Editing a minibinder against a PadR family regulator

The target is a PadR family DNA-binding transcriptional regulator from Actinomycetes.

Target sequence: MKTEAVRGHLDGLLLAALEDGPLHGYAIITAVQERSGGVLELRTGTVYPALNRLERLGLLASDWQSVGERRRRCYALTGAGRRSLADERTGWRQFTAAIGAVLDPSAPAGSAPATGGRAPLGPVRHRPAT

Starting binder: DGKERKLVFNRIAKDGSEAEYEIKVKNKKELKKAIKEFKKLGKELAEETDDEGAYYVFYLYSDDDIEDEDYWNSFDELEEFVEEE

Predicted structure:
């Protein structure tokens, strides 16, 4: 699935990747790709601005981690971030169950992915022409 | 104008290591000066570390309007933005 197709869900994917503990930026990207079976593809140039925005909104917190003489930023969910993720999962489950009932009324319910029910946070604007 | 913003330069190397710099800017003149300083830093980092596969990201935001953020993936994009403003 191309990056454009995941753009409206980027925030929820990032929050979900951090549910099991802190990760640095590349590890977050890798976790999303591995959990999706390689179907979802995230780009560094889109992910890092989103991580910064989520931290400014209080949904993530970060600290520097030393790697030899270099450093990298590790991100973790805050309490607000965990609540936002839970809300997104609830809404996504309800949405996909409703869509599934219409598209495939003979299929069992309950195959919805686990994202919270909150509306996604606003995207970071890319302003190449201003 | 007169509104203080932060321009952030983030360089992510292929191995996941990061360099991040931030400069407060109040106007277009200060913004252009900040970009010039970041170009100098970026050149130094590219000479000191492997630049193959490195990503460059810039964001401009105000603490008072956190959702009104712009970002760019290259110095060229950022400079075009500043020249048009």
């Amino acid at each position: 699935m191309k990056t454009e197709a995941v753009r409206g869900h980027l925030d929820g994917l990032l929050l979900a990747a951090l549910e099991d503990g802190p990760l640095h930026g590349y590890a977050i990207i890798t976790a999303v790709q591995e959990r999706s079976g390689g179907v979802l593809e995230l780009r560094t140039g889109t992910v890092y601005p989103a991580l910064n925005r989520l931290e400014r909104l209080g949904l993530l917190a970060s600290d520097w981690q030393s790697v030899g003489e270099r450093r990298r930023r590790c991100y973790a969910l805050t309490g607000a971030g965990r609540r936002s993720l839970a809300d997104e999962r609830t809404g996504w489950r309800q949405f996909t169950a409703a869509i599934g009932a219409v598209l495939d009324p003979s299929a069992p319910a309950g195959s919805a992915p686990a994202t919270g029910g909150r509306a996604p946070l606003g995207p970071v604007r890319h302003r190449p022409a201003t | 104008d007169g509104k203080e913003r932060k321009l952030v330069f983030n360089r992510i190397a292929k191995d996941g290591s990061e360099a991040e710099y931030e400069i407060k800017v109040k106007n277009k003149k200060e913004l252009k000066k900040a970009i010039k300083e970041f170009k100098k830093l970026g050149k130094e980092l590219a000479e000191e570390t492997d630049d193959e596969g490195a990503y460059y990201v810039f964001y401009l935001y105000s603490d008072d309007d956190i959702e009104d953020e712009d970002y760019w993936n290259s110095f060229d994009e950022l400079e075009e933005f500043v020249e048009e403003e």

All structures and outcomes here come from computed predictions, not measurements.

The first design combines A13F and Y59N, and it ranks worse than the start. Binder Ala13 only grazes target Tyr26, while binder Tyr59 rests against target Pro49 and Asn52. Losing that ring may be the cost, but the variant cannot be placed reliably, and neither edit is tested alone.

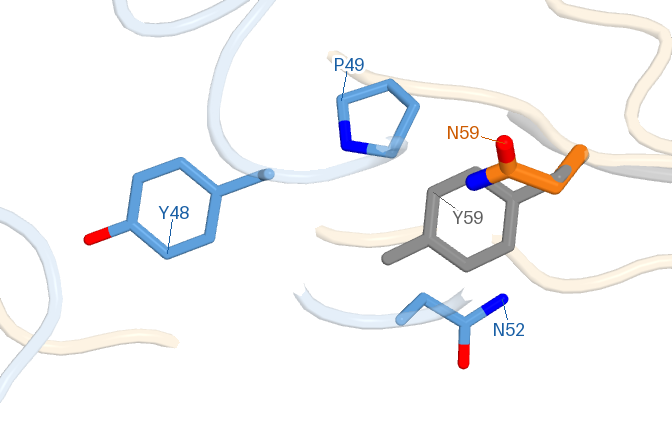
Y59N overlaid on the earlier pose, with the old side chain gray, the new one orange and target Tyr48, Pro49 and Asn52 blue. These views use one predicted model apiece and draw its polar contacts as dashes; the text counts only contacts that most of the models share.

E69R is predicted to be harmful. The binder's loop residue Glu69 forms a salt bridge with target Arg56, touches Val124 and pairs backbones with Arg125. The new pose is uncertain, but an arginine here would plausibly repel Arg56.

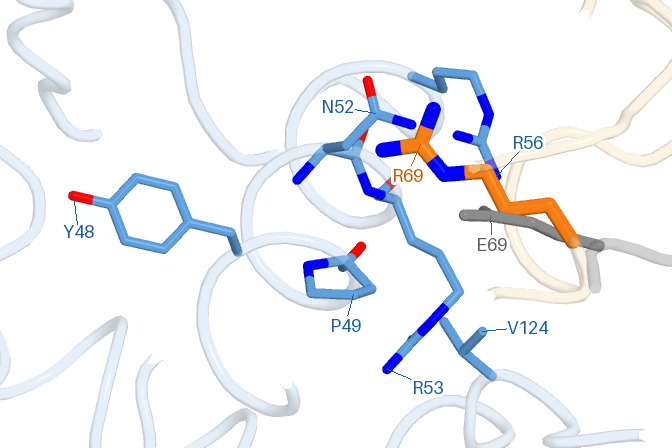
E69R overlaid on the earlier pose near target Asn52, Arg53, Arg56 and Val124.

With I12Q and I66D, the modelled interface deteriorates. Ile12, on the binder's first strand, nestles against target Tyr26, Thr44 and Tyr48, and binder Ile66 lies against target Arg56 and Leu57. No dependable pose emerges, though polar replacements probably suit these packing sites poorly.

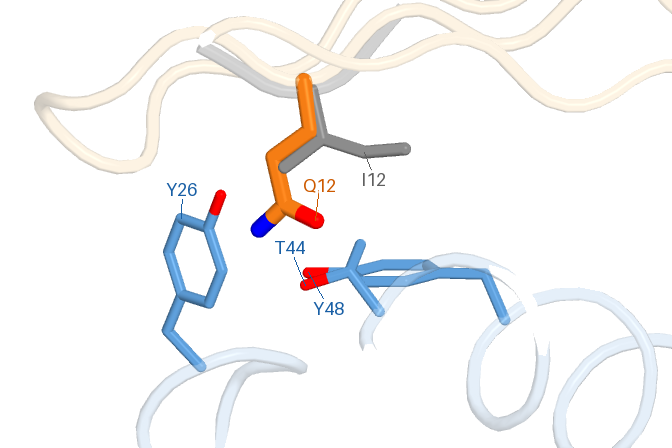
I12Q overlaid on the earlier pose beside target Tyr26, Thr44 and Tyr48.

T49S ranks about the same, and the start remains the working design. Removing a methyl group from the binder's first helix leaves little contact with target Arg70. Elsewhere, binder Asp68 and Asp70 lose their salt bridges to target Arg125, which suggests that those pairings contribute little.

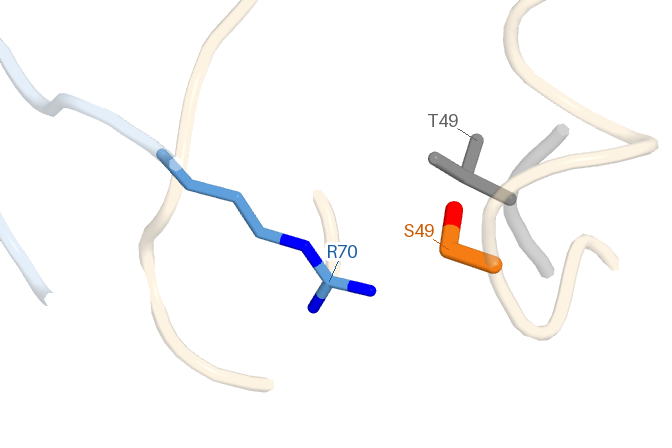
T49S beside target Arg70.

The pair E69A and E80Y is predicted to destabilize the complex. Alanine cannot keep binder Glu69's salt bridge to target Arg56, while Glu80, on the binder's second helix, only brushes target Thr130. The first loss looks larger, but there is no reliable pose to confirm it.

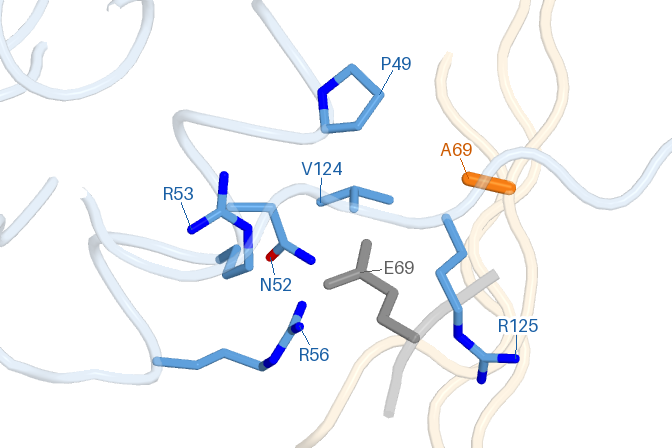
E69A overlaid on the earlier pose near target Arg56, Val124 and Arg125.

D15L ranks worse. Asp15 reaches from a binder loop to form a salt bridge with target Arg70. The variant's placement is unresolved, but leucine has no charge to offer, so the missing pairing is a likely cause.

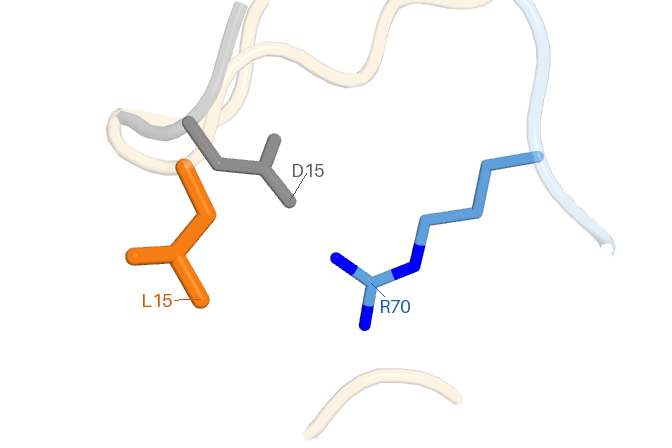
D15L overlaid on the earlier pose next to target Arg70.

Next come I66Q and D68Q, which together are predicted to be harmful. They replace the hydrophobic side chain beside target Arg56 and Leu57 and the acid paired with target Arg125. Where the glutamines settle is unclear, and either could be responsible.

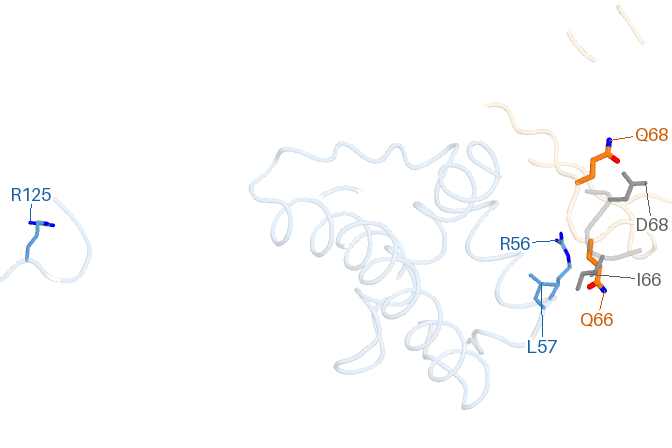
I66Q and D68Q with target Arg56, Leu57 and Arg125.

With I66V and E69V, the modelled interface improves greatly, and this becomes the working design. Binder Val66 keeps the backbone hydrogen bond to target Arg56 and the contact with Leu57. Binder Val69 packs against Arg56 in place of the salt bridge and lets go of target Val124 and Arg125.

The binder also shifts, bringing its Glu18, Tyr55 and Glu67 against target Arg73, Tyr48 and Leu57, respectively, while Glu18 leaves Tyr48. The charge at binder position 69 is evidently dispensable here. Valine may offer compact packing that alanine and arginine cannot, though the two edits share the credit.

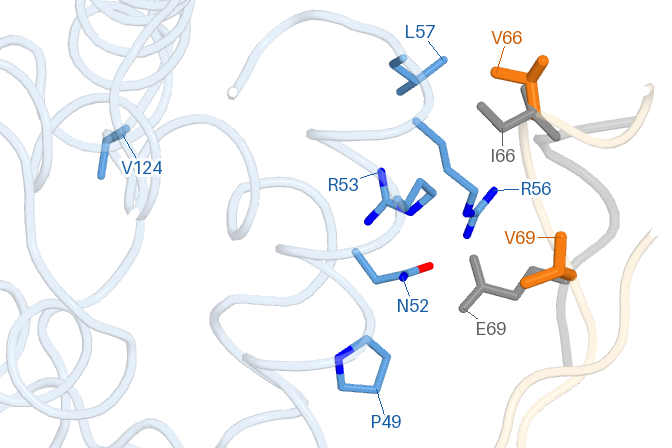
E69V and I66V near target Arg53, Arg56, Leu57 and Val124.

E18Y with Y55Q ranks far worse than the new working design. Glu18, on the binder's second strand, pairs backbones with target Arg71 and lies against Trp64, Arg72 and Arg73. Tyr55, on its third strand, covers target Thr44, Gly45 and Tyr48. A bulky ring at position 18 might disturb the strand pairing, but no trustworthy pose shows this.

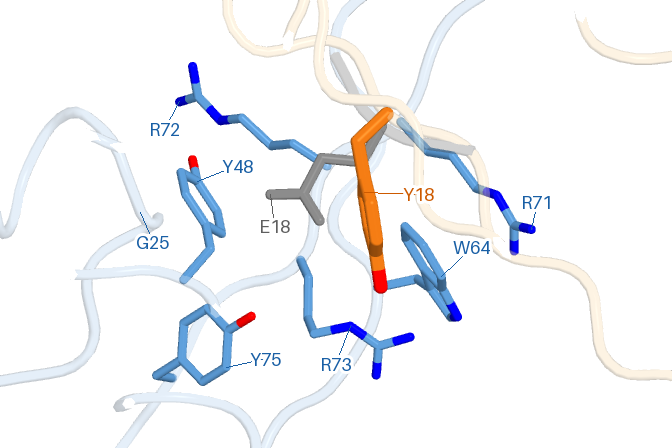
E18Y overlaid on the earlier pose among target Trp64, Arg71, Arg72 and Arg73.

Together, E20S and Y71F are predicted to destabilize the complex severely. Binder Ser20 still touches target Trp64, but its link to Arg73 changes from a salt bridge to a hydrogen bond. Binder Phe71 keeps target Pro49 and adds Gly45. The pose shifts, separating binder Glu18 from target Arg73 and binder Tyr55 from target Tyr48. The lost charge pairing and the movement may both matter.

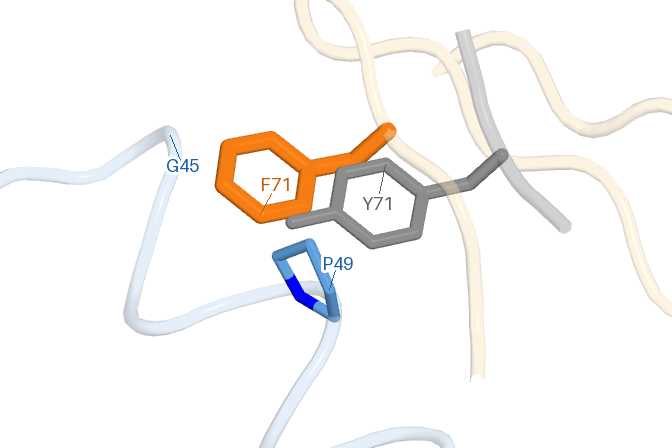
Y71F against target Gly45 and Pro49.

Under A13Y, the modelled interface deteriorates. In the working design, binder Ala13 makes a backbone hydrogen bond to target Tyr26. Tyrosine gives this up and leans on target Arg70. As the binder moves, its Glu48 and Thr49 lose Arg70 and its Ser17 gains a hydrogen bond there, apparently a poor trade.

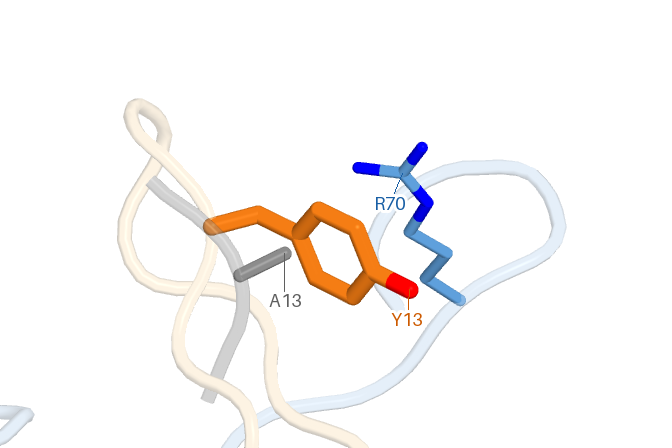
A13Y beside target Arg70.

The design carrying I12V and E18A ranks far worse. Both edits trim binder side chains, one facing target Tyr26 and Tyr48, the other facing target Trp64, Arg72 and Arg73. Reduced packing is a reasonable guess, although the resulting arrangement is uncertain.

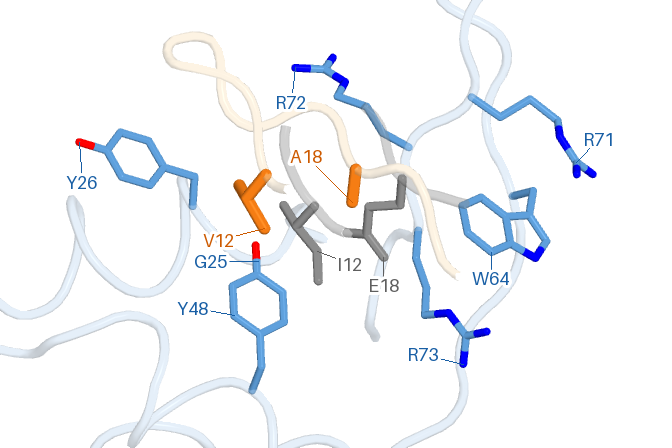
E18A and I12V with target Tyr26, Tyr48, Trp64, Arg72 and Arg73.

A13V plus E20A is predicted to be very harmful. Alanine removes binder Glu20's means of bridging to target Arg73, and valine adds bulk where the binder backbone bonds to target Tyr26. The new contacts cannot be read reliably, but both designs that remove Glu20 fare badly, hinting that this acid matters.

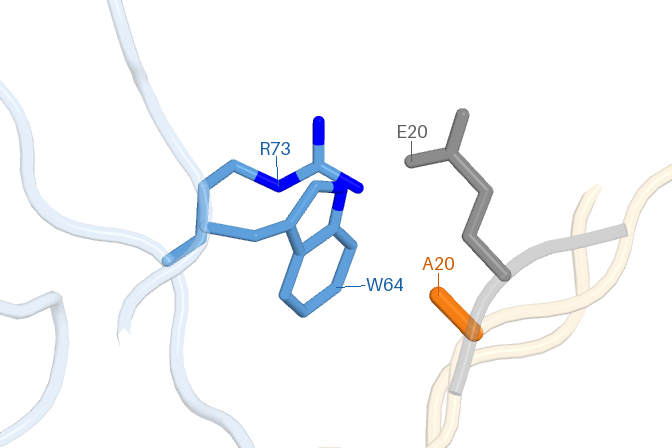
E20A near target Trp64 and Arg73.

A13R is predicted to stabilize the complex and joins the working design. Binder Arg13 gives up the bond to target Tyr26 and lies against target Arg70, despite their like charges. In the shifted pose, binder Asp50 gains a salt bridge to Arg70, and binder Glu18 hydrogen-bonds to the backbone of target Arg73. Tyrosine at position 13 also reaches Arg70 but brings neither gain, so the benefit may be indirect.

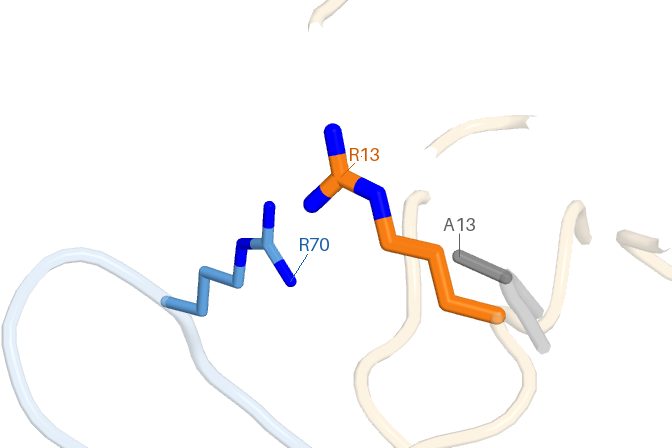
A13R beside target Arg70.

Combining R13Y and N73G makes the modelled interface deteriorate sharply. Binder Arg13 sits against target Arg70, whereas binder Asn73 hardly reaches target Gly45. The variant has no clear placement. Tyrosine may undo the arrangement that arginine supports, and glycine may loosen its loop.

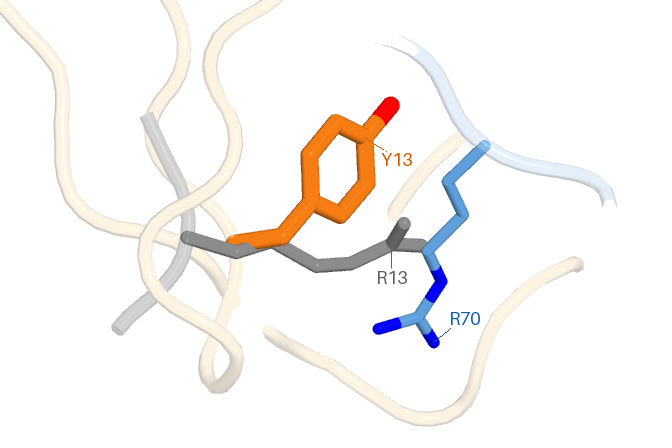
R13Y overlaid on the earlier pose next to target Arg70.

E18Y paired with N73A ranks far worse. Binder Asn73 has little contact to lose, but binder Glu18 touches target Tyr48, Trp64 and Arg72 and bonds to the backbones of Arg71 and Arg73. Even without a credible new pose, suspicion falls on position 18, since every design that alters it drops steeply.

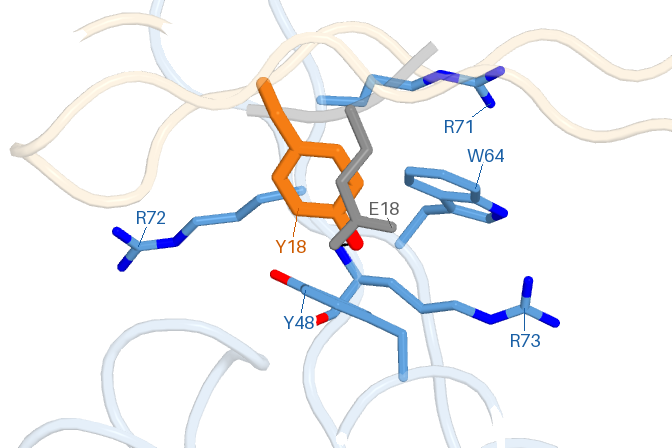
E18Y among target Tyr48, Trp64, Arg71, Arg72 and Arg73.

Y55E with Y71S is predicted to be helpful, and both edits are kept. Binder Tyr55 by now only packs against target Thr44, whereas glutamate keeps that contact and hydrogen-bonds to both Thr44 and Tyr26. On the binder's fourth strand, Ser71 stays against target Pro49 and exchanges tyrosine's hydrogen bond to Thr46 for one to the Gly45 backbone. These polar contacts seem to outweigh the losses, which include binder Val66's backbone bond to target Arg56.

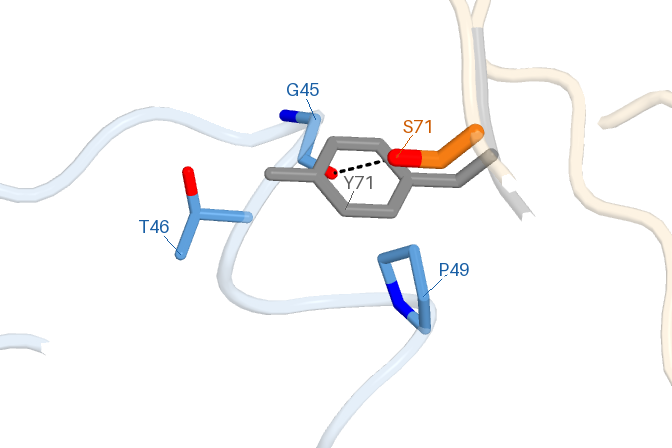
Y71S with target Gly45, Thr46 and Pro49.

This design is the best overall. It carries A13R, Y55E, I66V, E69V and Y71S, ranks far better than the start and has a confidently predicted interface.

Final binder: DGKERKLVFNRIRKDGSEAEYEIKVKNKKELKKAIKEFKKLGKELAEETDDEGAEYVFYLYSDDDVEDVDSWNSFDELEEFVEEE

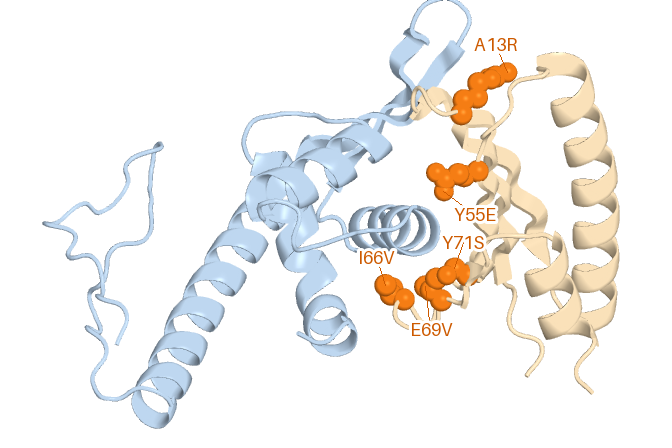
The final complex, with the target pale blue, the binder pale orange and side chains that differ from the start as orange spheres.

Along the target's arginine-rich strand, the predictions favor acidic binder residues: Asp15 for target Arg70, Glu20 for Arg73, and Glu18 pairing with the Arg71 backbone beside Trp64. Binder position 13 is the exception, where arginine does better than alanine or tyrosine, possibly by shifting the pose.

Against the target's helices, they favor hydrophobic packing, with binder Ile12 on target Tyr26 and Tyr48, binder Val57 and Tyr59 on Pro49, and binder Tyr61 and Val66 around Arg56. Val66 earns its place together with Val69. Near target Thr44 and Gly45, the hydrogen-bonding binder pair Glu55 and Ser71 is preferred to two tyrosines.

The predictions argue against removing the binder's acids at 15, 18 or 20, placing polar side chains at 12 or 66, and using tyrosine at 13 or arginine at 69. The warnings for 12, 18, 20 and 66 are less certain, because they rest on paired edits.